The target is an SH3 domain-containing protein from Moraxella cuniculi.

Target sequence: MKIIKPLILGSVLTLSSGIASQVNAGTGGWCTVVNARTPLNIRIAPGAENPIIGTLKNGSPVTQDYITYYDSKGRTWKYISQPSSSIEGYVRAKYLKCKD

Starting nanobody, numbered sequentially along the chain: EVQLVESGGGLVQAGGSLRLSCVASGITLSTFALAWYRQPPGNERDWVATIGKRSTHYADSVKGRFTVSRDNAKNTLYLQMNSLEPEDTATYYCWDIFTDIWGQGTLVTVSS

Predicted structure:
């Protein structure tokens, strides 16, 4: 089963005027921060050179957008957010354990 | 062709205000994160502000003076700059973080 990329990109354009369509915002898309011995940095963009805008403690729940982002060194990043807060941004994917 | 075009730069006296615009064409600006950077003469490009889906963030040097916003109907990112100081003199760039596309920049000069 290959559920990867094409599902998300195509419809976003028409929704930019007020509605963002993201799959599995309810029960799907959940990840947990794992293996973060110090608070995990949240950055404005993929890449460790980019400004830090927040942190996440180990064990923190977040949601993902099902897109894997790459920095200039080929490292993987995820865009995350938390429901009911303003926390959002990019974190190293290696520190996330995600459900389906 | 995807392009971001900044405008609104110019010469302004210290204490003044400017509003910069960044208009996208060929794409819809990302709803995830958009950013302003600036490059002072002879210096590296510095982060200024980021607007995400649910948050805004600012560099300490501009917090309280600058406001980032966007108008999705016009596919435009804005930077309202108030209480300008000579240290704000720079070329200002917009960046769509999701697509990794930069504009060509607009020059702001703040005179004392």
């Amino acid at each position: 089963m290959k559920i990867i990329k094409p599902l998300i990109l195509g419809s976003v354009l028409t929704l930019s005027s007020g509605i963002a369509s993201q799959v599995n915002a309810g029960t799907g898309g959940w990840c947990t921060v794992v293996n973060a011995r110090t608070p995990l940095n949240i950055r404005i963009a993929p890449g460790a050179e980019n400004p830090i805008i927040g942190t996440l403690k180990n064990g923190s729940p977040v949601t993902q957008d099902y897109i894997t982002y790459y920095d200039s060194k080929g490292r993987t990043w995820k865009y995350i957010s938390q429901p009911s807060s303003s926390i959002e941004g990019y974190v190293r994917a290696k520190y996330l354990k995600c459900k389906d | 062709e995807v392009q971001l075009v900044e405008s609104g730069g110019g010469l302004v006296q210290a204490g003044g205000s400017l509003r910069l615009s960044c208009v996208a064409s060929g794409i819809t600006l990302s709803t995830f994160a958009l950013a302003w950077y600036r490059q002072p003469p002879g210096n590296e490009r510095d982060w200024v502000a980021t607007i995400g889906k649910r948050s805004t963030h600012y560099a300490d040097s501009v917090k309280g003076r600058f406001t980032v916003s966007r108008d999705n109907a016009k596919n435009t990112l804005y930077l309202q700059m108030n209480s300008l100081e000579p240290e704000d003199t720079a070329t200002y760039y917009c960046w769509d973080i999701f697509t990794d596309i930069w504009g060509q920049g607009t020059l702001v000069t703040v005179s004392s």

All structures and effects described here come from computation, not from experiment.

## Trial 1: positions 28 and 55

The binder receives isoleucine in place of Thr28, which has no lasting target contact, and proline in place of Ser55, which hydrogen-bonds to the target's Glu88 through both backbone and side chain. In simulations, the variant is predicted to bind far less favorably than the starting design. No reliable pose emerges. Proline has neither a hydroxyl nor a backbone NH, which could cost those bonds, although the substitutions are not tested separately.

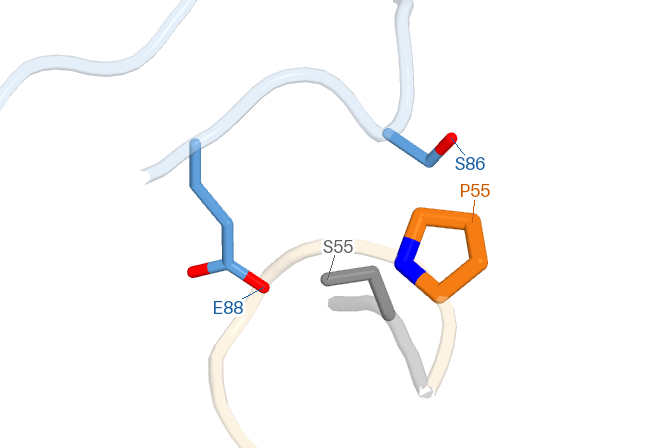
Proline in place of Ser55, overlaid on the earlier pose near the target's Ser86 and Glu88, with the old side chain gray, the new one orange and target residues blue. Dashes in these pictures mark polar contacts in a single prediction; the description keeps to bonds found in a majority of the models.

## Trial 2: position 52

Tyrosine goes in place of Gly52, a CDR2 residue that only grazes the target's Glu88. With it, predicted binding is much weaker than for the starting design. The complex cannot be placed with confidence, perhaps because there is no room here for a large side chain.

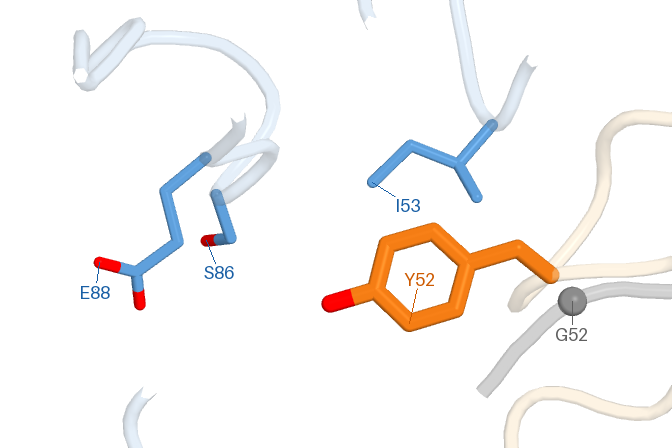
Tyrosine in place of Gly52, with the target's Ile53, Ser86 and Glu88.

## Trial 3: positions 28, 54 and 95

This trial puts phenylalanine in place of Thr28, asparagine in place of Arg54 and isoleucine in place of Trp95. Arg54 hydrogen-bonds to the target's backbone at Gln82, Ser85 and Ile87, and Trp95 rests on the target's Ala45. The variant is predicted to lower affinity sharply. Its pose is uncertain. Shortening both contacting side chains may leave them out of reach of their partners.

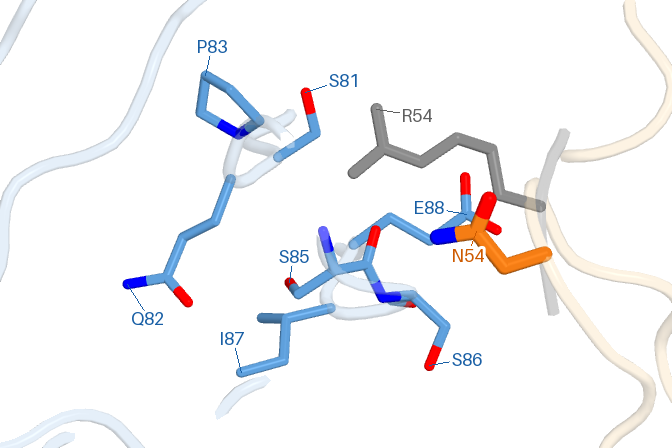
Asparagine in place of Arg54, overlaid on the earlier pose beside target residues Ser81 to Pro83 and Ser85 to Glu88.

## Trial 4: positions 52 and 98

Arginine goes in place of Gly52, and tryptophan in place of Phe98, which lies against the target's Tyr69. The modelled variant binds far less favorably than the starting design. Again no dependable pose is found. Crowding at position 52 would fit trial 2, but the tryptophan may also contribute.

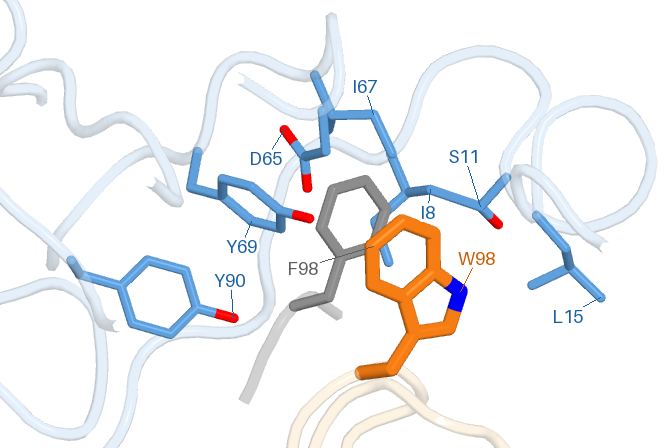
Tryptophan in place of Phe98, with target residues including Asp65, Tyr69 and Tyr90.

## Trial 5: positions 29, 53 and 57

The substitutions are valine in place of Leu29, arginine in place of Lys53 and tyrosine in place of His57. Leu29 makes no regular contact. In CDR2, Lys53 lies against the target's Tyr79 and forms a backbone hydrogen bond with its Glu88, while His57 touches the target's Ile53. With these changes, predicted binding is stronger than for the starting design, and all three are carried forward.

In a shifted pose, Arg53 keeps the lysine's contacts and adds a salt bridge to the target's Asp65 and a hydrogen bond to its Tyr69. Tyr57 rests on the target's Ile53 and Glu88 and hydrogen-bonds to Glu88 and the Ser86 backbone. Val29 makes no lasting contact. The reach of the guanidinium and phenol groups probably outweighs contacts lost by the binder's Tyr37 and Ser55, though no single substitution can be credited.

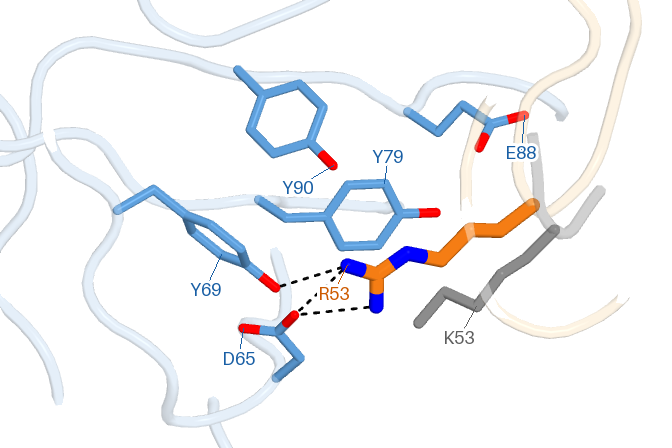
Arginine in place of Lys53, with the target's Asp65, Tyr69, Tyr79, Glu88 and Tyr90.

## Trial 6: position 98

Alanine goes in place of Phe98, the CDR3 residue against the target's Tyr69. The variant is predicted to be affinity-lowering. Ala98 only brushes that ring, the pose moves, and the binder's Arg53 loses its hydrogen bond to the same tyrosine. A methyl group seems too small to cover this surface.

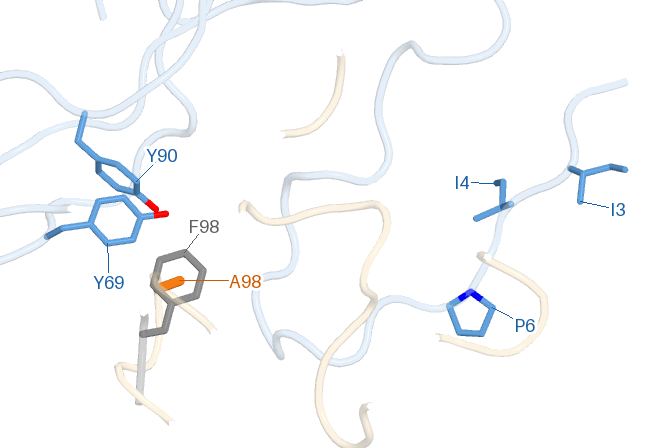
Alanine in place of Phe98, with target residues including Tyr69 and Tyr90.

## Trial 7: position 33

Leucine goes in place of Ala33, a CDR1 residue with no consistent target contact. In simulations, this variant is predicted to bind far less favorably than the best design so far. No trustworthy pose results, so contacts offer no explanation, although the added bulk may interfere with the fit.

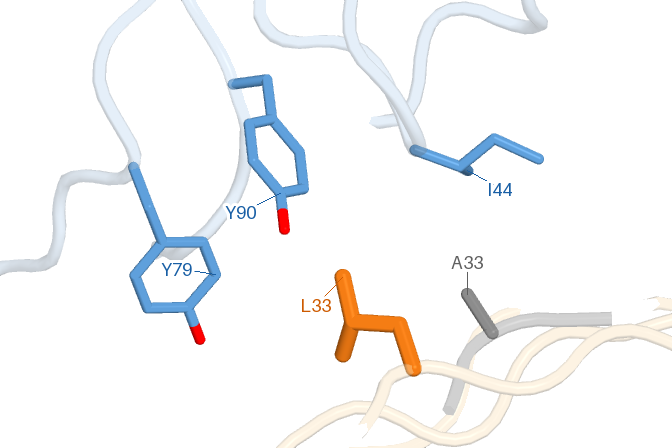
Leucine in place of Ala33, with the target's Ile44, Tyr79 and Tyr90.

## Trial 8: positions 33 and 97

Leucine in place of Ala33 is now paired with proline in place of Ile97, which touches the target's Ala45. With both, predicted binding is weaker than for the best design so far. Pro97 keeps that contact, and Leu33 meets the target's Ile44, Tyr79, Glu88 and Tyr90. However, the pose shifts and the binder's Arg53 loses its bonds to the target's Asp65 and Tyr69. The leucine may act as a wedge, gaining contacts at the expense of more valuable ones.

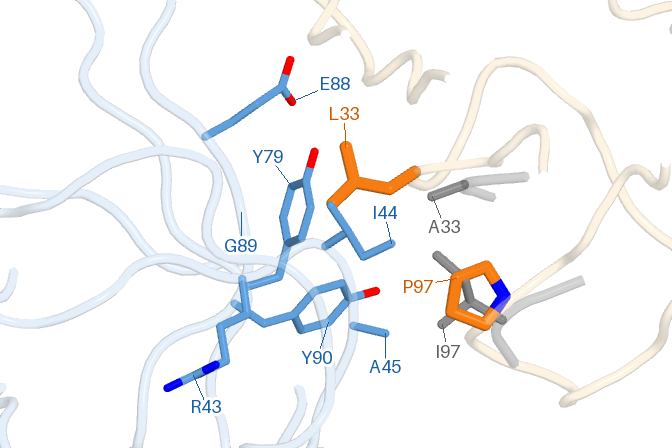
Leucine in place of Ala33 and proline in place of Ile97, with target residues including Ile44, Ala45, Tyr79 and Tyr90.

## Trial 9: position 54

Lysine goes in place of Arg54, which hydrogen-bonds to the target's Ser81 and to its loop backbone at Gln82, Pro83 and Ser85. The substitution is predicted to enhance affinity and is kept. Lys54 retains the bonds to target residues Gln82, Ser85 and Glu88 but gives up Ser81 and Pro83. The contacts alone do not explain the gain. A compact ammonium group may simply suit the loop's carbonyls better than a broad guanidinium.

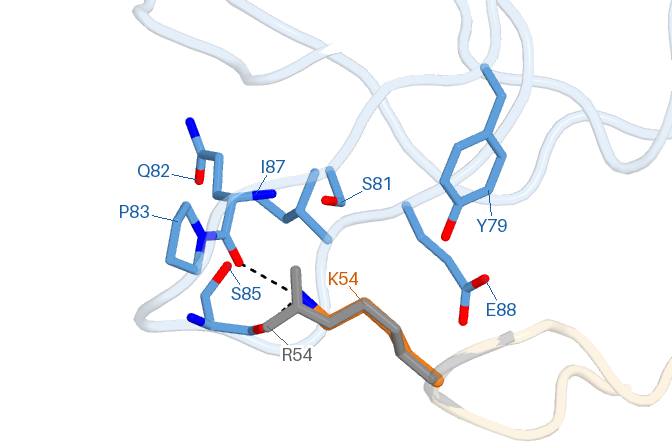
Lysine in place of Arg54, with target residues including Ser81, Gln82, Pro83, Ser85 and Glu88.

## Trial 10: positions 31 and 54

Lysine goes in place of Thr31, which has no stable contact, and arginine in place of Lys54, which bonds to the target's backbone at Gln82 and Ser85. The modelled variant binds far less favorably than the best design so far. Lys31 finds no partner. In the altered pose, Arg54 misses the target's Ser85 and Tyr57 loses its hydrogen bond to the target's Glu88. Undoing trial 9 probably accounts for part of the drop.

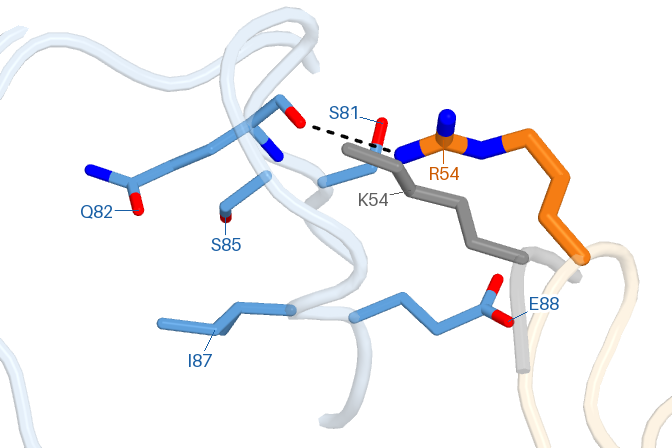
Arginine in place of Lys54, with the earlier binder overlaid on the new pose near the target's Gln82, Ser85 and Glu88.

## Trial 11: positions 54, 57 and 97

This trial puts asparagine in place of Lys54, leucine in place of Tyr57 and valine in place of Ile97. The first two positions hydrogen-bond along the target's stretch from Gln82 to Glu88, and Ile97 touches its Ile44 and Ala45. With these substitutions, predicted binding is much weaker than for the best design so far. No convincing pose forms. Losing the lysine's reach and the tyrosine's hydroxyl together plausibly loosens CDR2.

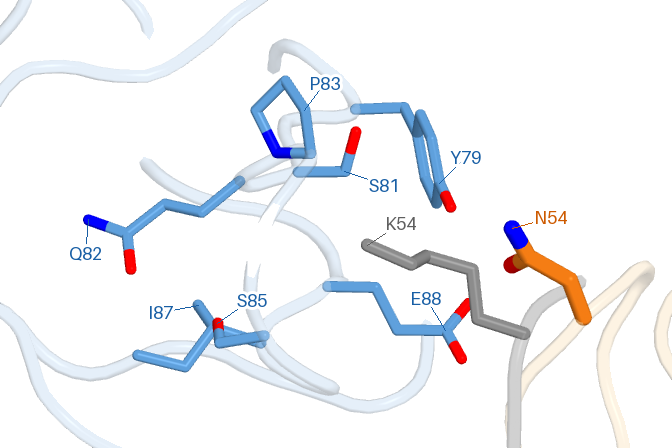
Asparagine in place of Lys54, overlaid on the earlier pose near target residues including Gln82, Ser85 and Glu88.

## Trial 12: positions 97 and 98

CDR3 receives proline in place of Ile97, which touches the target's Ile44 and Ala45, and leucine in place of Phe98, which touches its Tyr69. The pair is predicted to be affinity-enhancing and is carried forward. As the pose adjusts, Pro97 keeps only the target's Ala45, while Leu98 spans its Pro46 and Tyr69. Proline may stiffen the loop and branched leucine may fit the nonpolar patch better, but their contributions are not separated.

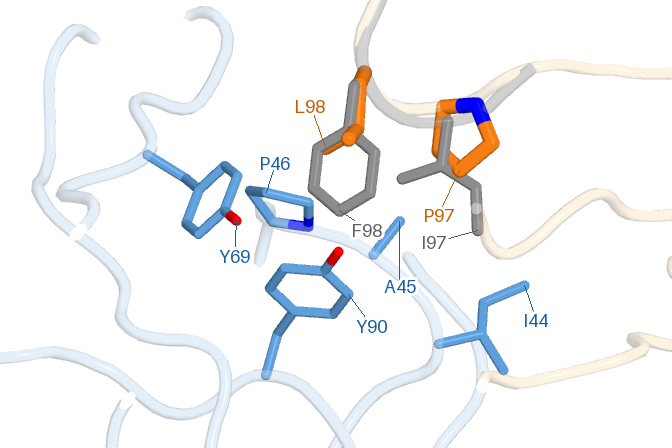
Proline in place of Ile97 and leucine in place of Phe98, with the earlier binder overlaid on the new pose near the target's Ala45, Pro46 and Tyr69.

## Trial 13: position 32

Tyrosine goes in place of Phe32, which by now has no persistent target contact. In simulations, the variant is predicted to bind about as favorably as the best design so far, and it is not adopted. Tyr32 also stays unengaged, so its hydroxyl apparently has little to add.

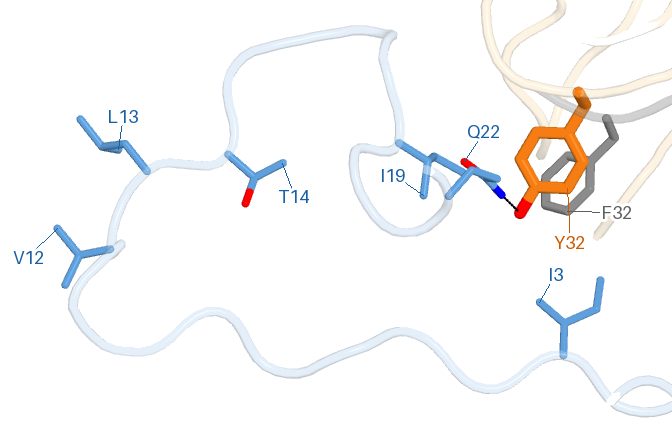
Tyrosine in place of Phe32, with target residues including Val12, Leu13 and Thr14.

## Trial 14: positions 31, 34 and 54

The binder receives arginine in place of Thr31, lysine in place of Leu34 and arginine in place of Lys54. Thr31 skims the target's Leu13 and Leu15, Leu34 makes no regular contact, and Lys54 holds the target's Gln82 and Ser85 backbone. With all three, predicted binding is far weaker than for the best design so far. The pose is unresolved. Position 34 usually faces a nanobody's core, where a charge could disturb the fold.

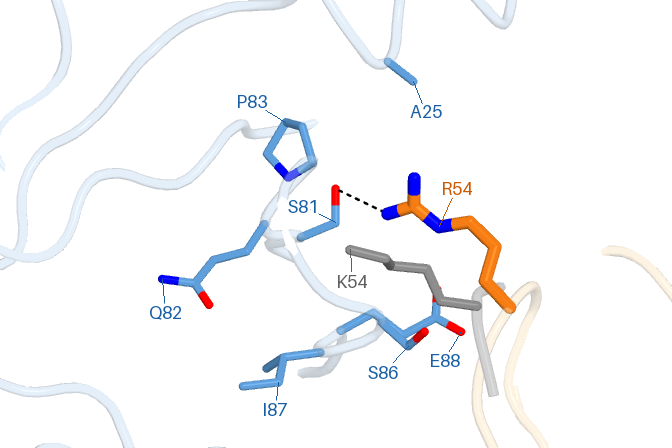
Arginine in place of Lys54, with target residues including Gln82, Ser86 and Glu88.

## Trial 15: positions 54 and 98

Arginine in place of Lys54, at the target's Gln82 loop, accompanies alanine in place of Leu98, which covers the target's Pro46 and Tyr69. The variant is predicted to lower affinity greatly. Arg54 keeps the backbone bonds, but Ala98 reaches only the tyrosine. The pose shifts, and the binder's Arg53 and Tyr57 lose hydrogen bonds to the target's Tyr69 and Glu88, respectively. As in trial 6, alanine appears too small.

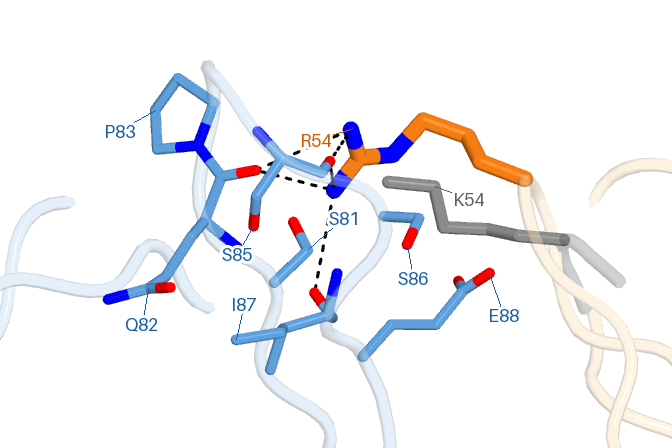
Arginine in place of Lys54, with target residues including Gln82, Ser85, Ser86 and Glu88.

## Trial 16: positions 32 and 54

Tyrosine in place of the unengaged Phe32 is combined with arginine in place of Lys54, at the same target loop. In simulations, the variant is predicted to bind less favorably than the best design so far. Tyr32 has no lasting contact, and Arg54 adds bonds to the target's Ser81 and Pro83 but leaves its Ser86. Since the tyrosine alone is neutral, arginine is the likelier cause.

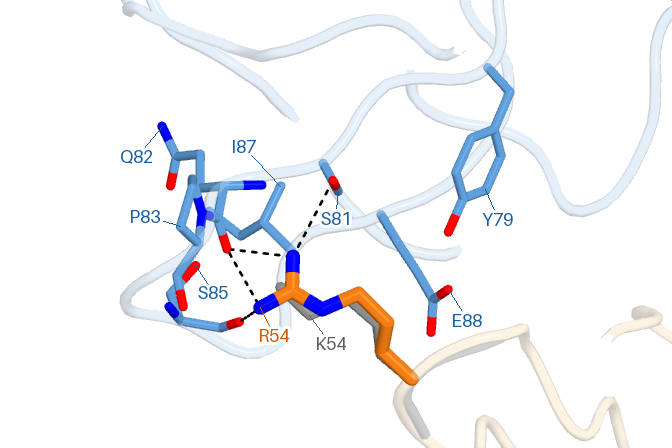
Arginine in place of Lys54, with target residues including Ser81, Gln82, Pro83 and Ser85.

## Trial 17: position 54

Arginine in place of Lys54, which bonds to the target's Gln82 and Ser85 and rests on its Ser86 and Glu88, is now the only substitution. With it, predicted binding is weaker than for the best design so far. The pose shifts, and Arg54 makes the same contacts as in trial 16. This supports trial 9: a wider hydrogen-bond network need not mean a better fit.

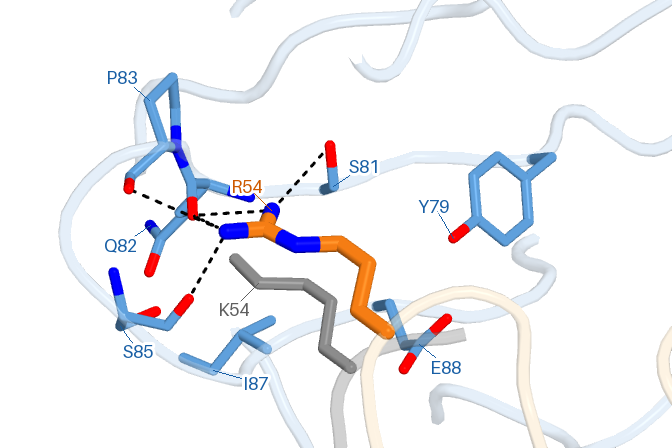
Arginine in place of Lys54, with target residues including Tyr79, Ser81, Pro83 and Glu88.

## Trial 18: positions 32 and 33

Tyrosine goes in place of Phe32 and leucine in place of Ala33, neither of which holds a target contact. The variant is predicted to be strongly affinity-lowering. In a shifted pose, Tyr32 hydrogen-bonds to the target's Asp65 and rests on its Tyr79, while Leu33 makes the contacts seen in trial 8. The binder's Arg53 loses the target's Asp65, Tyr69 and Tyr79. The enlarged CDR1 appears to displace this arginine, with leucine the main suspect given trial 7.

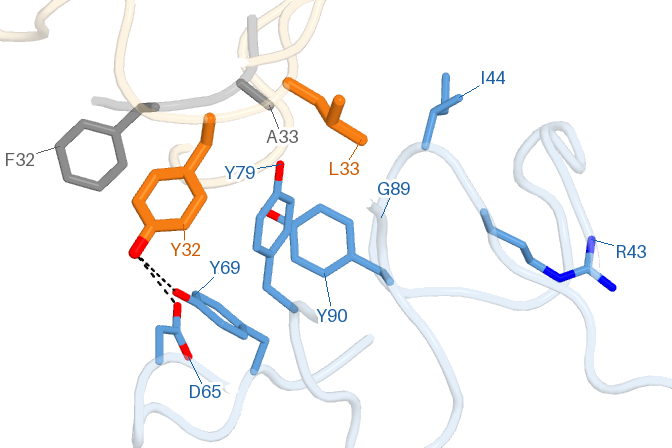
Tyrosine in place of Phe32 and leucine in place of Ala33, with target residues including Ile44, Asp65, Tyr69 and Tyr79.

## What the predictions favor

The best design overall comes from trial 12 and carries Val29, Arg53, Lys54, Tyr57, Pro97 and Leu98. It is predicted to bind far more favorably than the starting design, with moderate confidence in the modelled interface.

Final sequence: EVQLVESGGGLVQAGGSLRLSCVASGITVSTFALAWYRQPPGNERDWVATIGRKSTYYADSVKGRFTVSRDNAKNTLYLQMNSLEPEDTATYYCWDPLTDIWGQGTLVTVSS

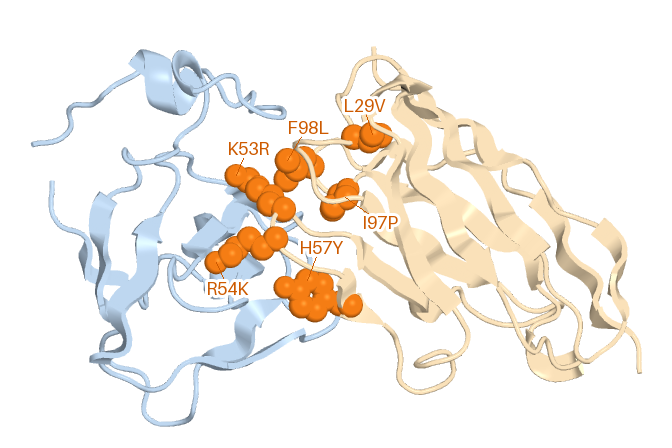
The whole final complex, with the target pale blue, the binder pale orange and side chains that differ from the start as orange spheres.

The predictions favor a polar CDR2 whose backbone at positions 53 to 55 hydrogen-bonds to the target's strand residue Glu88. Arginine at 53 reaches the target's Asp65, Tyr69 and Tyr79, and tyrosine at 57 links its Ile53, Ser86 and Glu88, although these two are only tested as a gain together with Val29. The best-isolated preference is lysine over arginine at 54, facing the target's Gln82 and Ser85 backbone.

The rest of the interface is mainly nonpolar. The binder's Trp47 and Thr50 meet the target's Ile44, with Trp47 also covering its Pro51 and Ile53. Trp95 and Pro97 rest on the target's Ala45, and a medium-sized hydrophobic residue, leucine at 98, spans its Pro46 and Tyr69.

The predictions disfavor tyrosine at binder position 52, leucine at 33 and alanine at 98. Proline at 55, asparagine at 54 and positive charges at 31, 34 or 52 are also suspect, though they appear only in combinations. New contacts are not expected to help when they pull the binder's Arg53 or Tyr57 from their partners.